# Mutating a minibinder against a bacterial quercetin dioxygenase-like cupin family protein

Target sequence: MTTISSIPRIMVAAMGALCILQAAPAASQVKHGVIPHAPLLKTLLPGTANVEVAVYETEYAPGAINPRHLHPAAVTFYVVSGTGVWQEEGKPAVTLRAGDSLYVPAGTIHSHWNPSATKPLRFLEFIVAEKGKGRSIPDPIKK

Starting binder sequence: DAEALEFAKYIVDIFGTVWSEKEEKEALKKLLEMLKKGIPQSVFIKALTKAMQQGGKVSVNEFLQMIEDEAKKQ

Folding the sequences together gives this model.
């Protein structure tokens, strides 16, 4: 049971966690073993009409799989803890460990999962996108 | 059960450009049989990870063999 419109939350880069006036995550996909979060940060990019900068944090339980999907905007992934496997269509999968990052261009079909039987995977997603356009979309070829 | 079916469908989905629709249905059936026999999901994920790190171009039967080989290490 996979859902992948992941969910976002609040604020601190520096901590201000709470100001958080946290918006409840809009219509987020709930996936087996995936815990979507509200954005940690979301703001309009100065000097643009409608471009947002967002940071989300997501947690995958052991063995959780996000099947093939794409984002209309590029996403940079950063692993906070645990280990994850990312596979872009047509390429060998790569393993990311805490401290590793990966850039996935807009429109790239990919999948990723937590290969551990015992440890959670936590990672950040950094997205710069036109307002409302940063969410994941299931693979249109297989839908 | 519904959890096993979803897990097997996700595995097959990841091979989505490698296998034909017919091969996907065959794989789904066989993965469910293996799950029913009690092979742990962690074994499937280890096999999946290895297959995809090697480029993911494996036949259904090759992938099933990778699962069996991984299960023997348990």
């Amino acid at each position: 049971m996979t859902t992948i419109s992941s969910i976002p939350r609040i604020m601190v880069a520096a901590m201000g966690a709470l100001c958080i006036l946290q918006a409840a995550p809009a219509a987020s996909q709930v996936k087996h073993g995936v815990i979507p979060h509200a954005p940690l940060l979301k703001t309009l990019l100065p000097g643009t009409a409608n471009v947002e900068v967002a940071v989300y944090e997501t947690e995958y339980a052991p063995g959780a799989i996000n099947p093939r999907h794409l984002h209309p905007a590029a996403v940079t992934f950063y692993v906070v803890s645990g280990t994850g496997v990312w596979q872009e269509e047509g390429k060998p999968a790569v393993t990311l460990r805490a401290g590793d990052s990966l850039y996935v261009p807009a429109g790239t079909i990919h999948s990723h999962w937590n290969p551990s039987a015992t440890k959670p995977l936590r990672f950040l997603e950094f997205i710069v996108a036109e307002k409302g356009k940063g969410r994941s979309i299931p693979d249109p070829i297989k839908k | 059960d519904a959890e096993a079916l979803e897990f097997a469908k996700y595995i097959v989905d990841i091979f989505g450009t490698v296998w034909s629709e017919k091969e996907e249905k065959e794989a789904l059936k066989k993965l469910l049989e293996m799950l029913k026999k009690g092979i742990p999901q962690s074994v499937f994920i280890k096999a999946l990870t290895k297959a995809m790190q090697q480029g993911g171009k494996v036949s259904v039967n090759e992938f099933l063999q990778m699962i069996e080989d991984e299960a023997k290490k348990q």

All structures and outcomes here are a model's predictions, and none has been checked by experiment.

## Round 1: isoleucine 14 to valine

Changing isoleucine 14 to valine, in the binder's first helix, gave a poorer predicted binder than the starting design. Ile14 had rested against the target's Ser111 and Trp113. Valine, one carbon shorter, reached only Trp113, which may have loosened the fit in this setting. The starting design remained the running best.

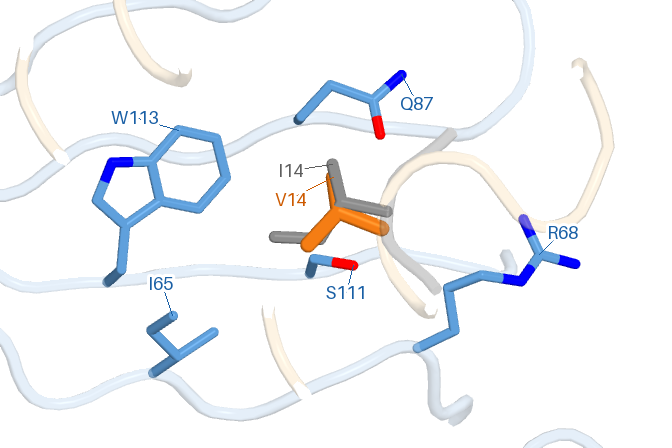
Isoleucine 14 to valine near the target's Ser111 and Trp113, with the old side chain in gray, the new one in orange and target residues in blue. Each close-up shows one of several predicted models, with close polar atoms joined by dashes; a bond that most other predictions lack is treated as absent in the text.

## Round 2: methionine 52 to tyrosine

Predicted binding was much weaker after mutating methionine 52 to tyrosine in the third helix. Met52 had lain against the target's Gln87 and Trp113, and its backbone had hydrogen-bonded to that of Ala93. The variant could not be placed reliably on the target, perhaps because a rigid ring cannot follow the path of a flexible methionine. Met52 stayed.

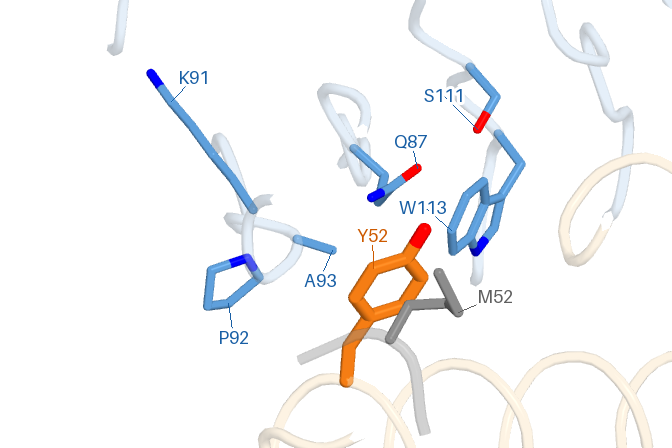
Methionine 52 to tyrosine, overlaid on the earlier pose, near the target's Gln87, Ala93 and Trp113.

## Round 3: tyrosine 10 to lysine

Mutating tyrosine 10 to lysine, in the first helix, produced a far better predicted binder. Both side chains touched the target's Ile65 and Pro67, so the contacts alone did not explain the gain. Possibly lysine's slender carbon chain settled against these nonpolar residues more easily than the bulky ring had. This design became the running best.

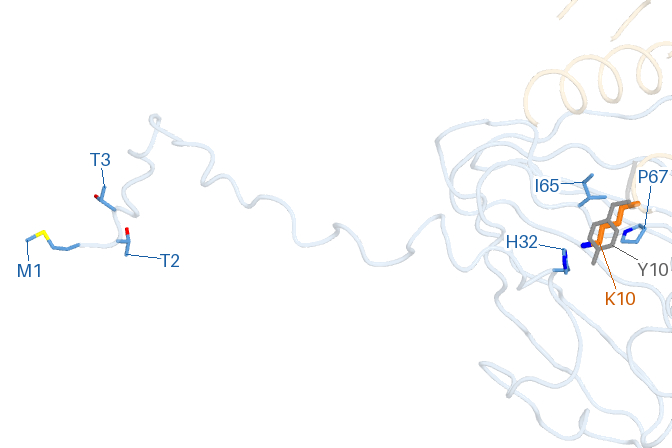
Tyrosine 10 to lysine beside the target's Ile65 and Pro67.

## Round 4: leucine 48 to glutamate

Leucine 48 to glutamate, in the third helix, was predicted to destabilize the complex severely. Leu48 had made a hydrophobic contact with the target's Trp113, and with glutamate the model found no dependable binding arrangement. Burying a carboxylate against a tryptophan ring would strip away its water with little in return, a likely cause. Leucine was kept.

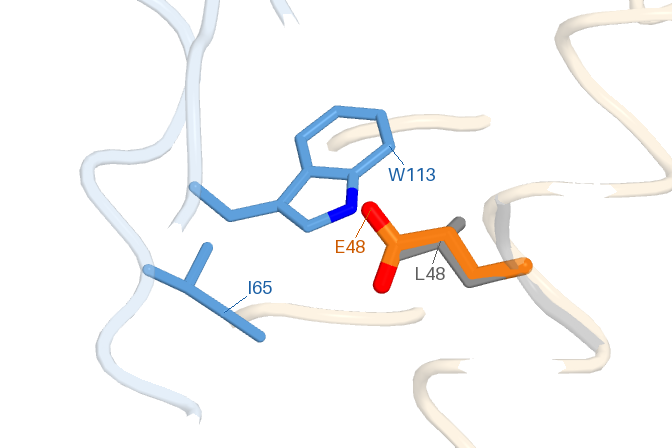
Leucine 48 to glutamate, overlaid on the earlier pose, near the target's Ile65 and Trp113.

## Round 5: lysine 9 to arginine

Lysine 9 to arginine left predicted binding essentially unchanged. Neither side chain made lasting contact with the target from this first-helix position, and the positive charge was preserved. The backbone of binder Gly16 picked up a hydrogen bond to the target's Lys142, without evident benefit. The mutation was not carried forward.

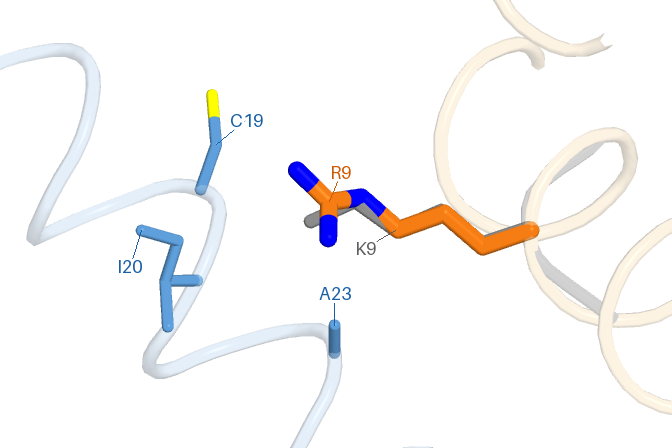
Lysine 9 to arginine, with the old binder overlaid on the new pose, near the target's Cys19, Ile20 and Ala23.

## Round 6: lysine 10 to threonine

With lysine 10 changed to threonine, the design was about as good a predicted binder as the running best. The shorter side chain kept the target's Ile65 but lost Pro67, which binder Ile14 now touched. The binder's Phe7, Asp13 and Ile14 also lost their packing against Ile65, Arg68 and Ser111, respectively. Lys10 stayed, although its charge appeared dispensable.

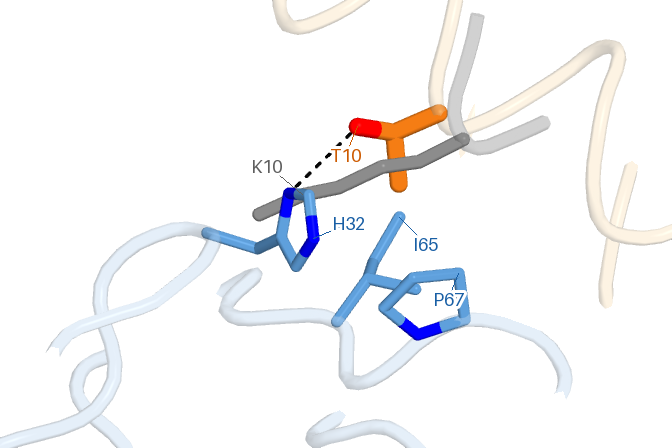
Lysine 10 to threonine beside the target's Ile65 and Pro67.

## Round 7: lysine 10 to methionine

Lysine 10 to methionine made no appreciable difference to predicted binding. Methionine touched the target's Ile65 but not Pro67, while binder Ile14 lost Ser111 and Gly16 bonded to Lys142. Since three quite different side chains performed alike, the gain in round 3 probably came from removing tyrosine. The running best was unchanged.

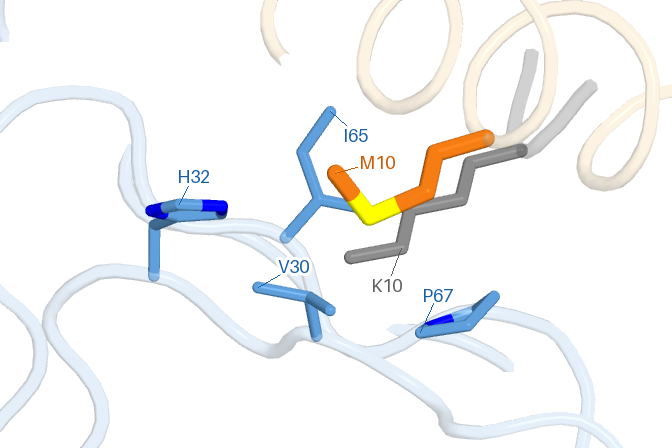
Lysine 10 to methionine near the target's His32, Ile65 and Pro67.

## Round 8: glutamine 53 to phenylalanine

A much poorer predicted binder resulted from mutating glutamine 53 to phenylalanine in the third helix. Gln53 had hydrogen-bonded to the target's Thr95. Phenylalanine, whose ring has no polar group, leaned on Ala93 and Val94 instead, and this apparently could not make up for the lost bond. Glutamine was retained.

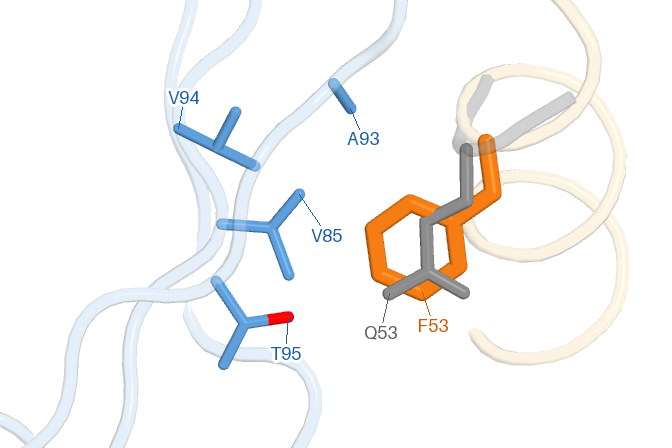
Glutamine 53 to phenylalanine near the target's Ala93, Val94 and Thr95.

## Round 9: leucine 48 to phenylalanine

Predicted binding was weaker with leucine 48 changed to phenylalanine. The ring kept leucine's contact with the target's Trp113 and also reached Ile65, but binder Ile14 lost Ser111. Being hydrophobic was evidently not enough here, and the added bulk may have disturbed the seating of the neighboring helix. Leu48 stayed.

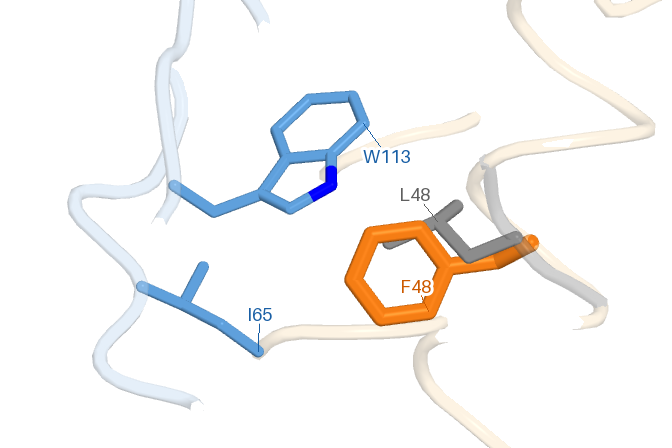
Leucine 48 to phenylalanine beside the target's Ile65 and Trp113.

## Round 10: methionine 52 to histidine

Methionine 52 to histidine was predicted to destabilize the complex. Histidine preserved the backbone bond to the target's Ala93 and the contact with Trp113, but lost Gln87, while binder Gly16 bonded to Lys142. Together with the tyrosine result, this suggested that the site prefers a flexible, nonpolar chain to a ring. The mutation was dropped.

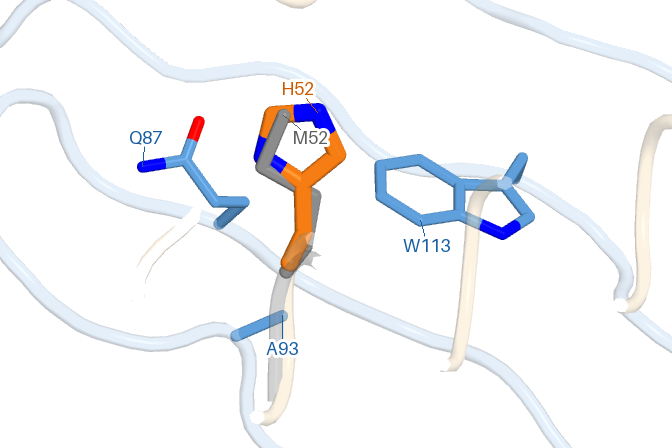
Methionine 52 to histidine among the target's Gln87, Ala93 and Trp113.

## Round 11: leucine 48 to tyrosine

Mutating leucine 48 to tyrosine made predicted binding far weaker. Like phenylalanine, it touched the target's Ile65 as well as Trp113. The binder's Lys10 lost Pro67 and its Ile14 lost Ser111, although Gly16 gained the Lys142 bond. Tyrosine may have combined the drawbacks of the earlier substitutions, bringing both bulk and polarity to a snug hydrophobic site. Leucine again remained.

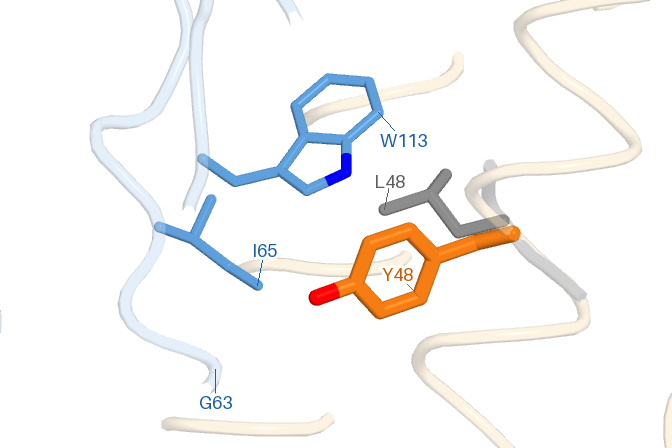
Leucine 48 to tyrosine near the target's Gly63, Ile65 and Trp113.

## Round 12: phenylalanine 7 to methionine

Phenylalanine 7 to methionine, in the first helix, was predicted to leave the complex about as stable. Phe7 had rested on the target's Ile65, which methionine only grazed. Elsewhere, binder Ile14 gained Pro67 and Ile45 lost Gly63. The ring's contact therefore seemed to contribute little, and the running best kept Phe7.

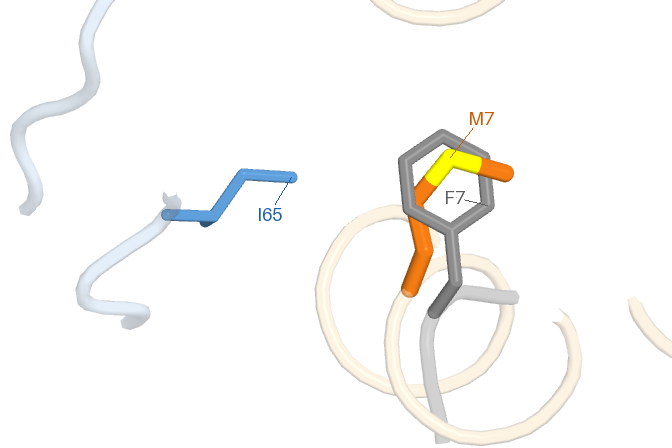
Phenylalanine 7 to methionine, with the old binder overlaid on the new pose, beside the target's Ile65.

## Round 13: serine 42 to aspartate

Predicted binding held steady when the third helix was mutated from serine 42 to aspartate. Serine had only brushed the target's Ala117, and aspartate made fuller contact. An alanine side chain offers a carboxylate no polar partner, which may be why nothing was gained. The mutation was not kept.

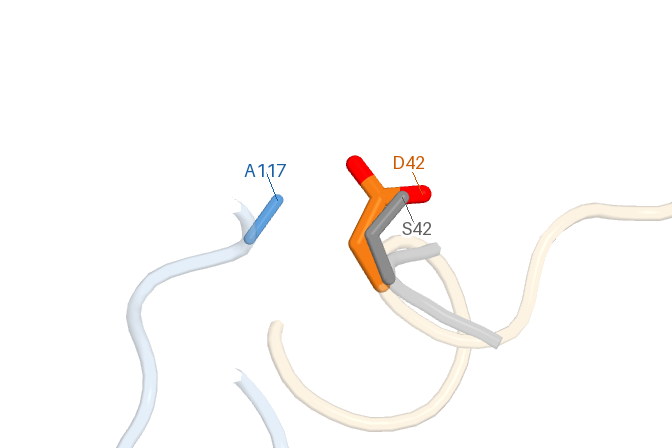
Serine 42 to aspartate beside the target's Ala117.

## Round 14: isoleucine 14 to valine

Isoleucine 14 to valine, now made alongside Lys10, gave a better predicted binder and became the running best. Ile14 had touched the target's Ile65, Ser111 and Trp113, whereas valine touched only Trp113, so the contacts offered no obvious explanation. The same mutation had been unfavorable in round 1, when Tyr10 sat one helical turn away. Replacing that tyrosine may have shifted the helix enough for a smaller side chain to fit more comfortably.

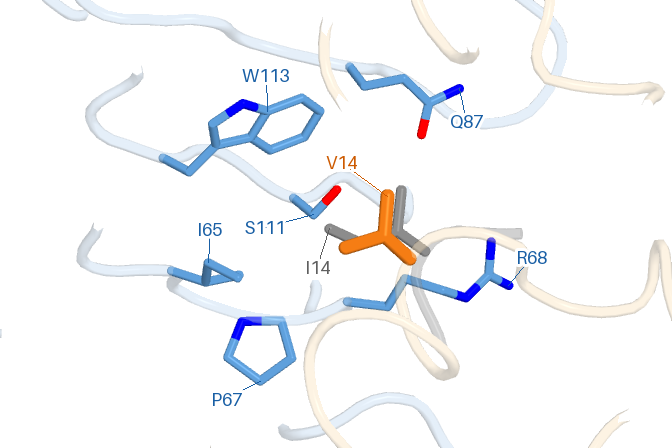
Isoleucine 14 to valine near the target's Ile65, Pro67, Ser111 and Trp113.

## Round 15: aspartate 13 to asparagine

Aspartate 13 to asparagine, in the first helix, was predicted to stabilize the complex and was carried into the running best. Both residues lay against the target's Pro67 and Arg68 and hydrogen-bonded to the Arg68 backbone. The unchanged contacts left the cause open. Aspartate had formed no salt bridge with the arginine, so a neutral amide may have supplied the bond at a lower cost in shedding water.

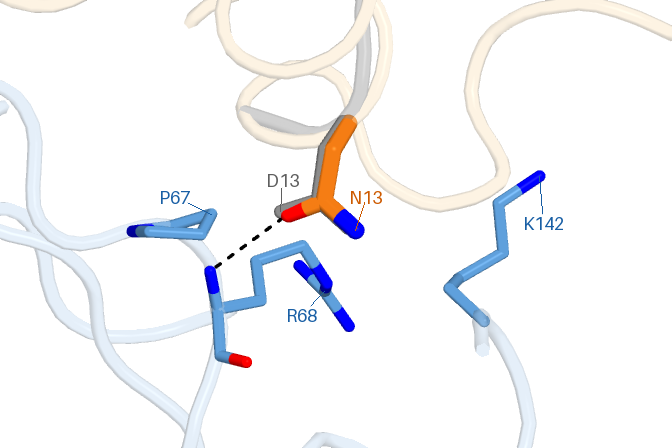
Aspartate 13 to asparagine near the target's Pro67, Arg68 and Lys142.

## Round 16: threonine 49 to tryptophan

Threonine 49 to tryptophan, in the third helix, yielded a far poorer predicted binder. Thr49 had nestled against the target's Val85 and hydrogen-bonded to Trp113. The variant's position on the target was uncertain, probably because the large ring removed that bond and overfilled the space. Threonine stayed.

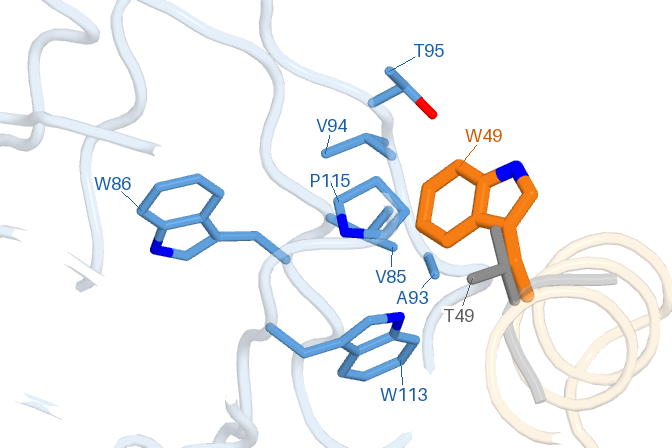
Threonine 49 to tryptophan, overlaid on the earlier pose, near the target's Val85, Thr95 and Trp113.

## The final design

The best design overall came from round 15 and combined tyrosine 10 to lysine, isoleucine 14 to valine and aspartate 13 to asparagine. It was a far better predicted binder than the starting design, with a confidently modelled interface.

Final binder sequence: DAEALEFAKKIVNVFGTVWSEKEEKEALKKLLEMLKKGIPQSVFIKALTKAMQQGGKVSVNEFLQMIEDEAKKQ

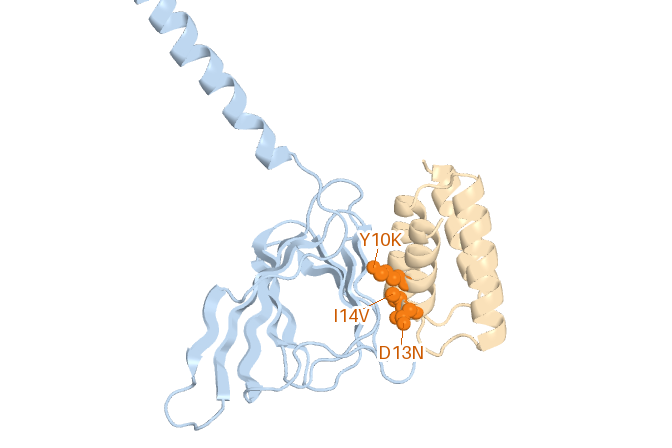
The final complex, with the target in pale blue, the binder in pale orange and the side chains that differ from the start as orange spheres.

## What this target wants from a binder

The predictions favored a close fit around the target's Trp113, made by the binder's Val14, Leu48, Thr49 and Met52. The preferred side chains were a moderately sized aliphatic one at 48, a small hydrogen-bonding one at 49 and a flexible, nonpolar one at 52. Nearby, position 53 favored a polar group able to bond to the target's Thr95. Every ring tried at 48, 49, 52 or 53 weakened predicted binding, as did a negative charge at 48.

Along the target's Ile65, Pro67 and Arg68, the predictions favored lysine, threonine or methionine over tyrosine at binder position 10, and a neutral amide at 13. Valine was preferred at 14 alongside Lys10, but not alongside Tyr10. Positions 7, 9 and 42 tolerated the substitutions tried.

In the final model, binder Ile11 and Ile45 also covered the target's Ile65, Lys10 bonded to its backbone, and Glu24 formed a salt bridge with the target's Lys142. Positions 11, 24 and 45 were never mutated, so their importance remained untested.